Scientist: A loop leucine stands out at this site, beside strands bearing both oily and charged side chains. The target is a T9SS C-terminal target domain-containing protein from Ignavibacteriota, possibly just one domain, and the binder is an antibody Fv, numbered sequentially along each chain.

Target: MKLLVKYDPVENNDFSIIPKIFSLSQNYPNPFNPTTKIKYSLPIDARVNLIIYDILGREVKRLVSDEIIKAGNHTVEFNGTNLASGVYFYRLETDKFTDTKKMVLVK

Starting design: VH: QVQLVQSGAEVVKPGASVKVSCKASGYTFTEGAMHWVRQAPGQGLEWIGSILPKRGFPNYAQKFQGRATLTVDTSISTAYMELSRLRSDDTAVYYCTRVYLKGGEYFLVWGKGTTVTVSS VL: DIVMTQTPLSLSVTPGQPASISCKSSQSWYEEFASLTLSWYLQKPGQSPQSLIYKASNRYSGVPDRFSGSGSGTDFTLKISRVEAEDVGVYYCGQILFMLLTFGSGTKVEIK

Structure prediction before any mutation:
Amino acid sequence: MKLLVKYDPVENNDFSIIPKIFSLSQNYPNPFNPTTKIKYSLPIDARVNLIIYDILGREVKRLVSDEIIKAGNHTVEFNGTNLASGVYFYRLETDKFTDTKKMVLVK
Amino acid sequence: QVQLVQSGAEVVKPGASVKVSCKASGYTFTEGAMHWVRQAPGQGLEWIGSILPKRGFPNYAQKFQGRATLTVDTSISTAYMELSRLRSDDTAVYYCTRVYLKGGEYFLVWGKGTTVTVSS
Amino acid sequence: DIVMTQTPLSLSVTPGQPASISCKSSQSWYEEFASLTLSWYLQKPGQSPQSLIYKASNRYSGVPDRFSGSGSGTDFTLKISRVEAEDVGVYYCGQILFMLLTFGSGTKVEIK
């Protein structure tokens, strides 16, 4: 649920659920085996790609593939069962924001 | 057979731009990153940037951010590197290079280079 | 950006004698994966770079067995057991990391 900020502090201690900026967080756990969670934040609705790459730049998985995603905080689970242990990269792409982080799969 | 065929030598004036092409064959162009590297006379290899052909997104070395532009045309399997506001110290051989996988082992394939001379 | 530091910057070697080149990366890796990205190249005069070693220690096809690579973590070494006249050129270490590629400053090898 994404709500507008309310200024009644006693009953609504969660004043904002819509983030102010785009962000891509470090996955947790990291290293992971075989699952991890990737969080990202959108201050506005955006067309999103969230793609996993290997060290050579090959796509190994698309967690979000060219979808319109509503403003808010989002969590995506990634399962690396079918991948070899190693270093992987996840990249968030929108029209206004891109970021890349690395994660380590240890089986 | 994997090949990277680069455009021919260029002589340009200071302040101009240059655009070097790199046509790929013998593999699936959209798999993996393409890299651009230059070498000034008597100097070492210097990474300019990389691009993912499938996504069209580049990543630049800090030194070249704002001057280099990497693009692709996937319909003709060709990558491009454009460098703007050229100076005499941009005189160099410009290479494209990429990883090719064979039998679980990776190889770097290099273009033959494109000589760019910045001369007043 | 990753910095690769090569030493020495030049070697002058008597034919048949060994040579050793060191490469140090500014970025530490998880130990078991560091070597996956490290390669060695030779650039002969007037030519583009040619690949010698991948994954720190694996020779490319056609590379003589007098070339060997070793190392892990941040420290890597290329050795030539007996330098020959055809080995003259500039040697580079390099790392490929997704959309980053970096090279050492180079080591010029020449014959005395």

Colleague: That is the target's Leu56, surrounded by heavy-chain Val99, Leu101 and Tyr106. Every structure and binding effect we discuss is computed, not measured.

Scientist: How would you describe the impact of heavy-chain phenylalanine 57 to glutamate?

Colleague: Negative, most likely. The ring rests against the target's Arg91. Glutamate gives that up and sits beside the target's Glu93, where like charges probably repel.

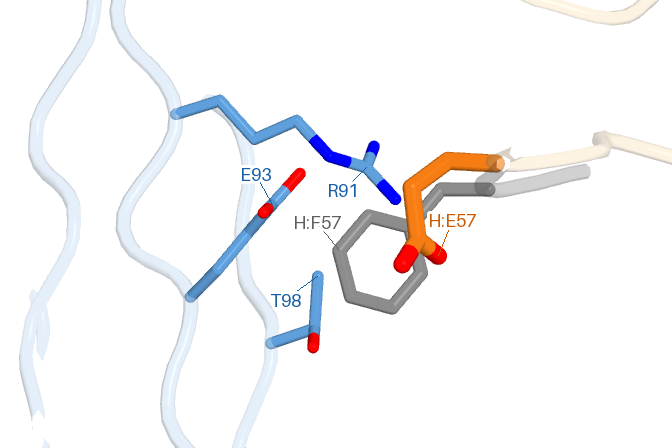
Heavy-chain phenylalanine 57 to glutamate near target Arg91 and Glu93, with the old side chain gray, the new one orange and target residues blue. In every panel, a dashed line is a polar contact in that particular model; only those that persist from model to model count as bonds in the text.

Scientist: If I introduce heavy-chain arginine 55 to histidine, with light-chain tyrosine 30 to tryptophan and phenylalanine 98 to glycine, does binding go down?

Colleague: Yes, it is predicted to drop sharply. Gly98 keeps a backbone hydrogen bond to the target's Ile55 but loses the ring's contacts with Tyr53, Gly57, Phe89 and Thr100. His55 trades a salt bridge to target Glu93 for hydrogen bonds to Glu59 and Arg62, and Trp30 loses target Pro31. Any of these could contribute.

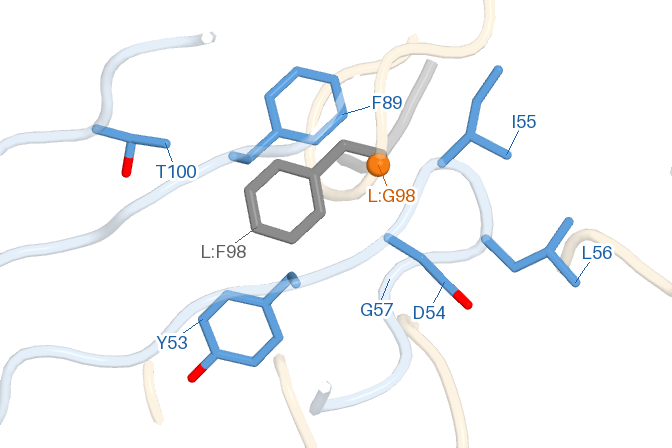
Light-chain phenylalanine 98 to glycine, with target Tyr53, Ile55 and Phe89.

Scientist: Would a candidate with heavy-chain arginine 55 to threonine, plus light-chain phenylalanine 33 to tyrosine and isoleucine 96 to alanine, outcompete the best design so far?

Colleague: No, plausibly it would lose. Thr55 lacks the salt bridge and the contact with target Ile51. Tyr33 stays against target Ser85 and Gly86 but leaves Val87 and Val104. Position 96 only grazes the target either way, though the effects can't be separated.

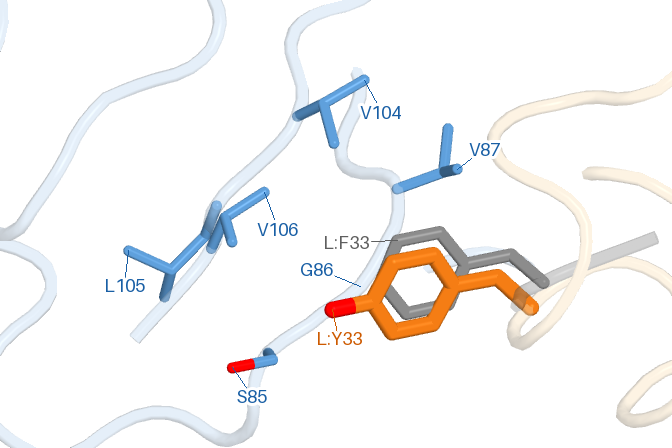
Light-chain phenylalanine 33 to tyrosine, with target Ser85, Gly86, Val87 and Val104.

Scientist: What about light-chain phenylalanine 33 to leucine, leucine 97 to phenylalanine and phenylalanine 98 to serine?

Colleague: Strongly negative, most likely. The original residues cover a hydrophobic patch including target Val87, Phe89 and Val104. The candidate has no reliable predicted placement, so its new contacts are unknown.

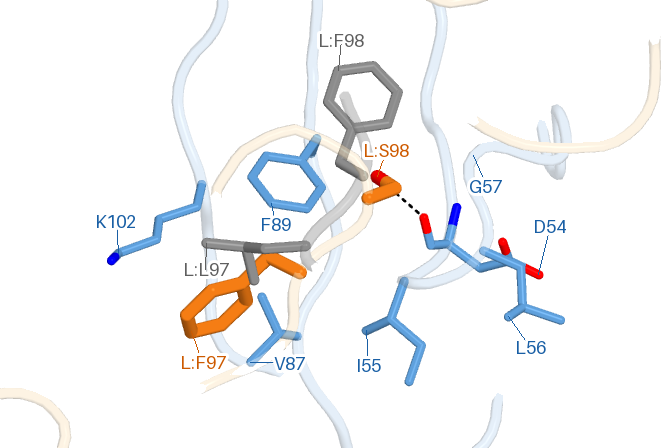
Light-chain phenylalanine 98 to serine and leucine 97 to phenylalanine, with target Ile55, Val87 and Phe89.

Scientist: Does binding fall with heavy-chain phenylalanine 57 to threonine?

Colleague: No, it is expected to hold steady. Threonine leaves target Arg91 but hydrogen-bonds to Glu93. Heavy-chain Pro58 gains a backbone hydrogen bond to Arg91, while Ala33 loses one to target Leu56. The changes may cancel, and the starting design stays.

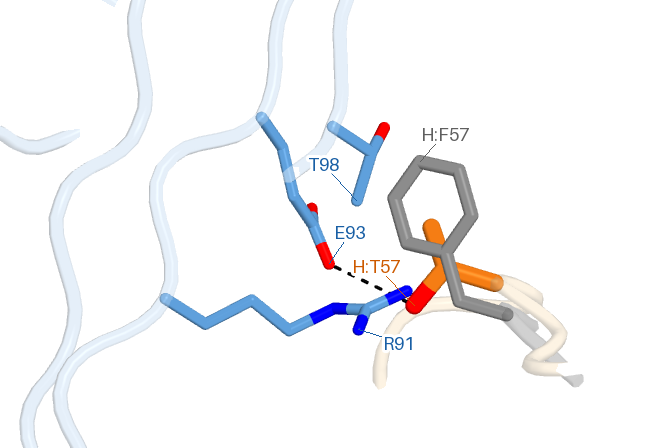
Heavy-chain phenylalanine 57 to threonine, with target Arg91 and Glu93.

Scientist: Would light-chain phenylalanine 33 to glutamine beat the best design so far?

Colleague: No, it would probably lose. Glutamine hydrogen-bonds to the target's Val87 backbone and reaches Ile55, but leaves Ser85 and Val104, and some heavy-chain contacts slip too. A polar side chain seems a poor replacement for a ring on this oily surface.

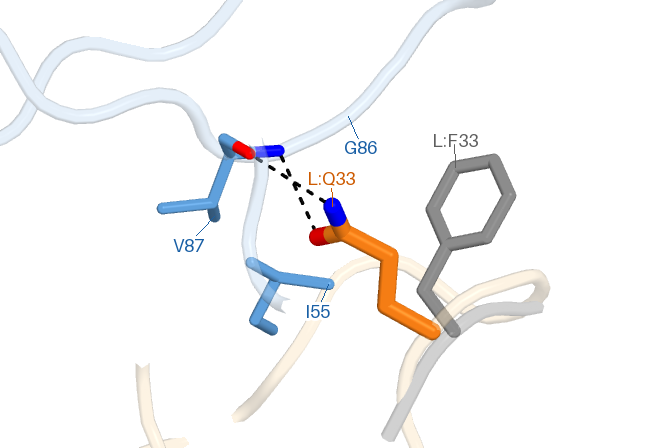
Light-chain phenylalanine 33 to glutamine, with target Ile55, Gly86 and Val87, the old binder laid onto the new pose.

Scientist: How do heavy-chain arginine 55 to leucine and tyrosine 106 to leucine, with light-chain phenylalanine 98 to histidine, affect binding?

Colleague: Very unfavorably, most likely. They remove the charge paired with target Glu93, the ring against Leu56 and the hydrophobic ring beside Phe89. The resulting complex is too uncertain to single out a cause.

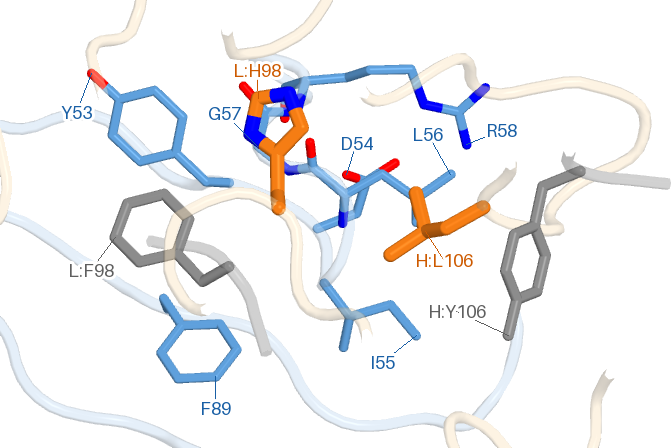
Light-chain phenylalanine 98 to histidine and heavy-chain tyrosine 106 to leucine, laid onto the earlier pose, with target Tyr53, Leu56 and Phe89.

Scientist: If I introduce heavy-chain phenylalanine 57 to aspartate, does binding go down?

Colleague: Yes, a drop is predicted. Aspartate replaces the ring's contact with a salt bridge to target Arg91, but also lies near Glu93. As with glutamate, that acidic neighbor seems to make a negative charge costly.

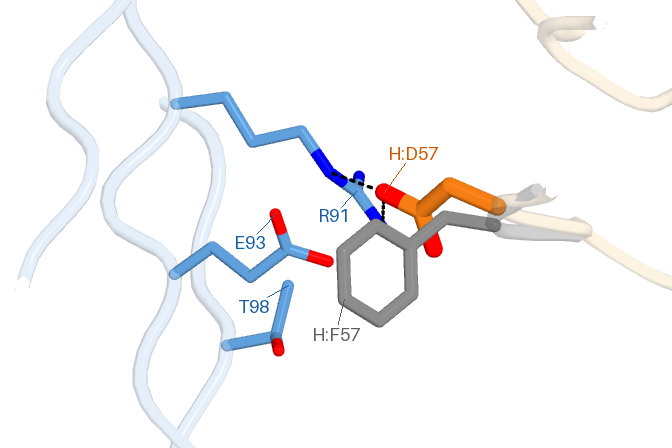
Heavy-chain phenylalanine 57 to aspartate, with target Arg91 and Glu93.

Scientist: Would light-chain phenylalanine 98 to lysine outcompete the best design so far?

Colleague: No, plausibly it would lose by a wide margin. This substitution alone leaves the binder without a dependable placement. The ring between target Tyr53 and Phe89 looks like an anchor, which fits the large losses whenever it is replaced.

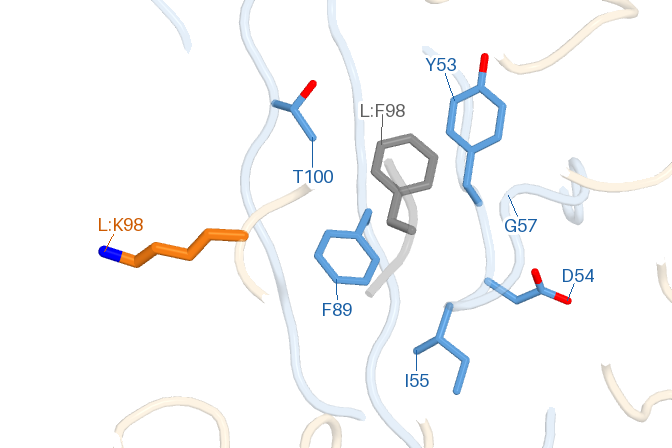
Light-chain phenylalanine 98 to lysine, laid onto the earlier pose, with target Tyr53 and Phe89.

Scientist: What is the impact of heavy-chain alanine 33 to proline and phenylalanine 57 to tyrosine, with light-chain tyrosine 60 to leucine?

Colleague: Positive, most likely, and all three carry forward. Pro33 gives up the backbone hydrogen bond to target Leu56 and nestles against Gly57. Tyr57 shifts from target Arg91 to Glu93 and Thr98, hydrogen-bonding to the Thr94 backbone. Position 60 makes no lasting contact either way. No single substitution can claim the gain.

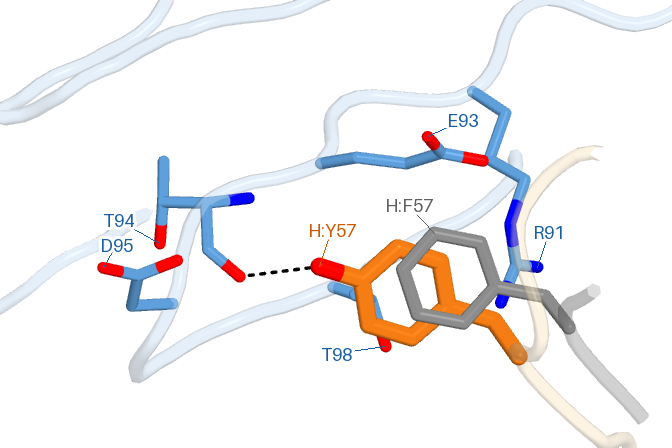
Heavy-chain phenylalanine 57 to tyrosine, with target Arg91, Glu93, Thr94 and Thr98.

Scientist: If I add heavy-chain proline 58 to alanine, does binding go down?

Colleague: No, it is predicted to rise, so we keep it. Proline only brushes target Arg91, alanine has no steady contact, and heavy-chain Tyr57 leaves target Glu93 and Thr98. The contacts don't explain the gain; perhaps the loop settles more easily without proline.

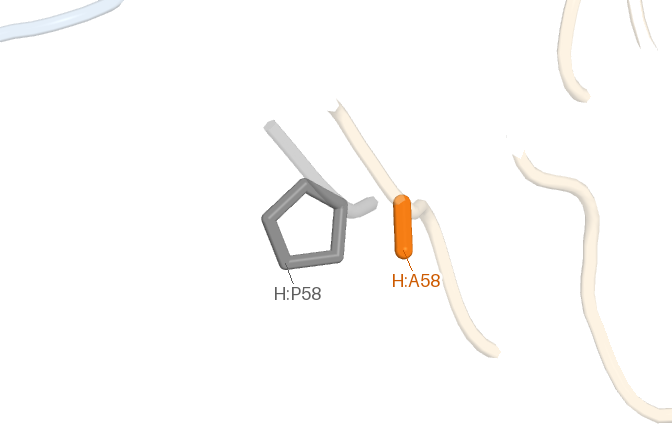
Heavy-chain proline 58 to alanine, with no target residue close enough to draw.

Scientist: Would heavy-chain tyrosine 57 to methionine and tyrosine 106 to arginine, with light-chain tyrosine 30 to aspartate, beat the best design so far?

Colleague: No, it would probably lose heavily. Asp30 forms a salt bridge with target Lys102 but abandons Val87 and Val104. Arg106 brings a charge against target Ile55 and Leu56, and Met57 touches Glu93 where tyrosine now meets Arg91. Losing these rings together may outweigh the new ion pair.

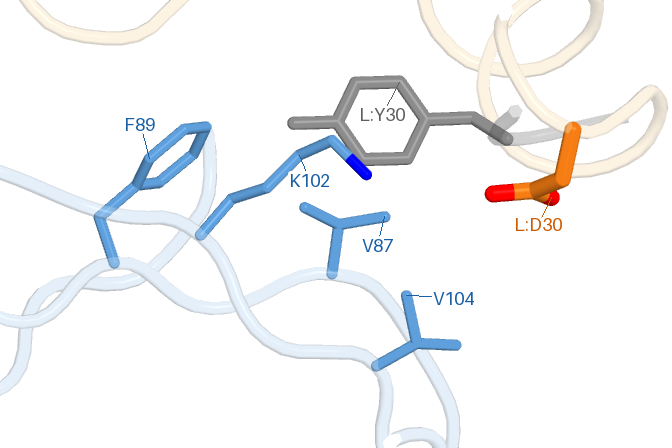
Light-chain tyrosine 30 to aspartate, with target Val87, Lys102 and Val104.

Scientist: How would you describe the impact of light-chain alanine 34 to isoleucine?

Colleague: Positive, most likely, and it joins the best design so far. Neither residue steadily touches the target. Light-chain Phe33 regains target Val87, while Trp29 loses Val104 and Leu97 loses Phe89. An indirect effect on loop shape is possible, but unproven.

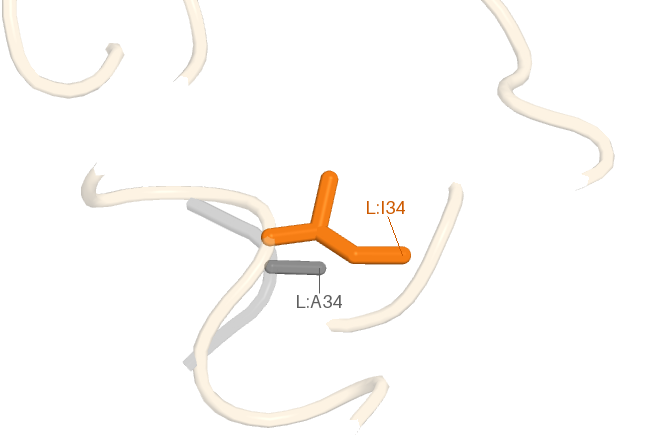
Light-chain alanine 34 to isoleucine, with no target residue close enough to draw.

Scientist: Does binding drop with heavy-chain glycine 32 to valine?

Colleague: No, it should hold steady in the prediction, so glycine stays. Glycine skims target Gly57, and valine also skims Leu56 and Arg58, apparently too lightly to matter.

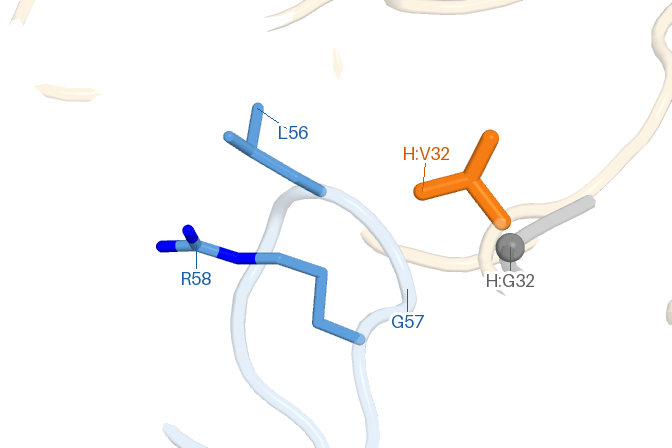
Heavy-chain glycine 32 to valine, with target Leu56, Gly57 and Arg58.

Scientist: Would heavy-chain tyrosine 106 to tryptophan outcompete the best design so far?

Colleague: Plausibly not; they look evenly matched, and tyrosine stays. Both rings lie against target Leu56, so the larger one seems to add little.

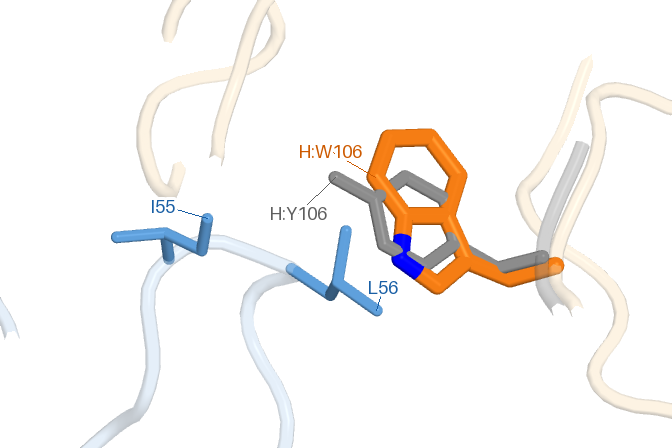
Heavy-chain tyrosine 106 to tryptophan, with target Ile55 and Leu56.

Scientist: Which design comes out best overall?

Colleague: The one with heavy-chain Pro33, Tyr57 and Ala58 and light-chain Ile34 and Leu60. It is predicted to bind far better than the start, with a confidently modelled interface.

Final design: VH: QVQLVQSGAEVVKPGASVKVSCKASGYTFTEGPMHWVRQAPGQGLEWIGSILPKRGYANYAQKFQGRATLTVDTSISTAYMELSRLRSDDTAVYYCTRVYLKGGEYFLVWGKGTTVTVSS VL: DIVMTQTPLSLSVTPGQPASISCKSSQSWYEEFISLTLSWYLQKPGQSPQSLIYKASNRLSGVPDRFSGSGSGTDFTLKISRVEAEDVGVYYCGQILFMLLTFGSGTKVEIK

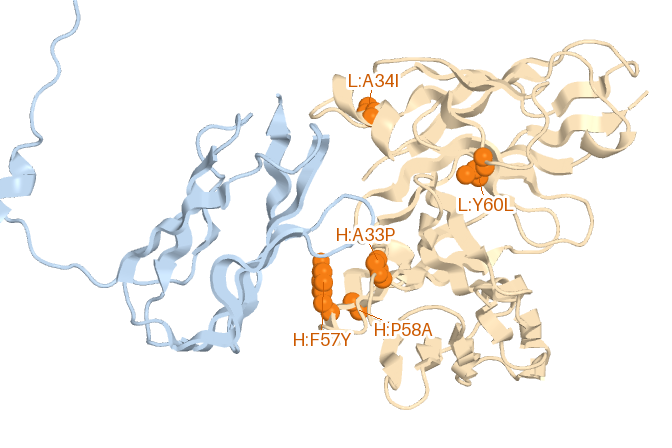
The final complex, target pale blue and binder pale orange, with side chains that differ from the start as orange spheres.

Scientist: So what does this target want from a binder?

Colleague: The predictions favor hydrophobic cover: light-chain Phe98 against target Tyr53 and Phe89, light-chain Phe33 and Tyr30 over target Val87 and Val104, and heavy-chain Val99, Leu101 and an aromatic 106 around target Leu56. At the charged edge, heavy-chain Lys54 and Arg55 pair with target Glu59 and Glu93, though neither is tested alone. Heavy-chain 57 suits an uncharged residue such as tyrosine, and loop positions without direct contact can help too. The predictions disfavor acids at heavy-chain 57 and trading the rings at light-chain 33 or 98 for polar or charged side chains.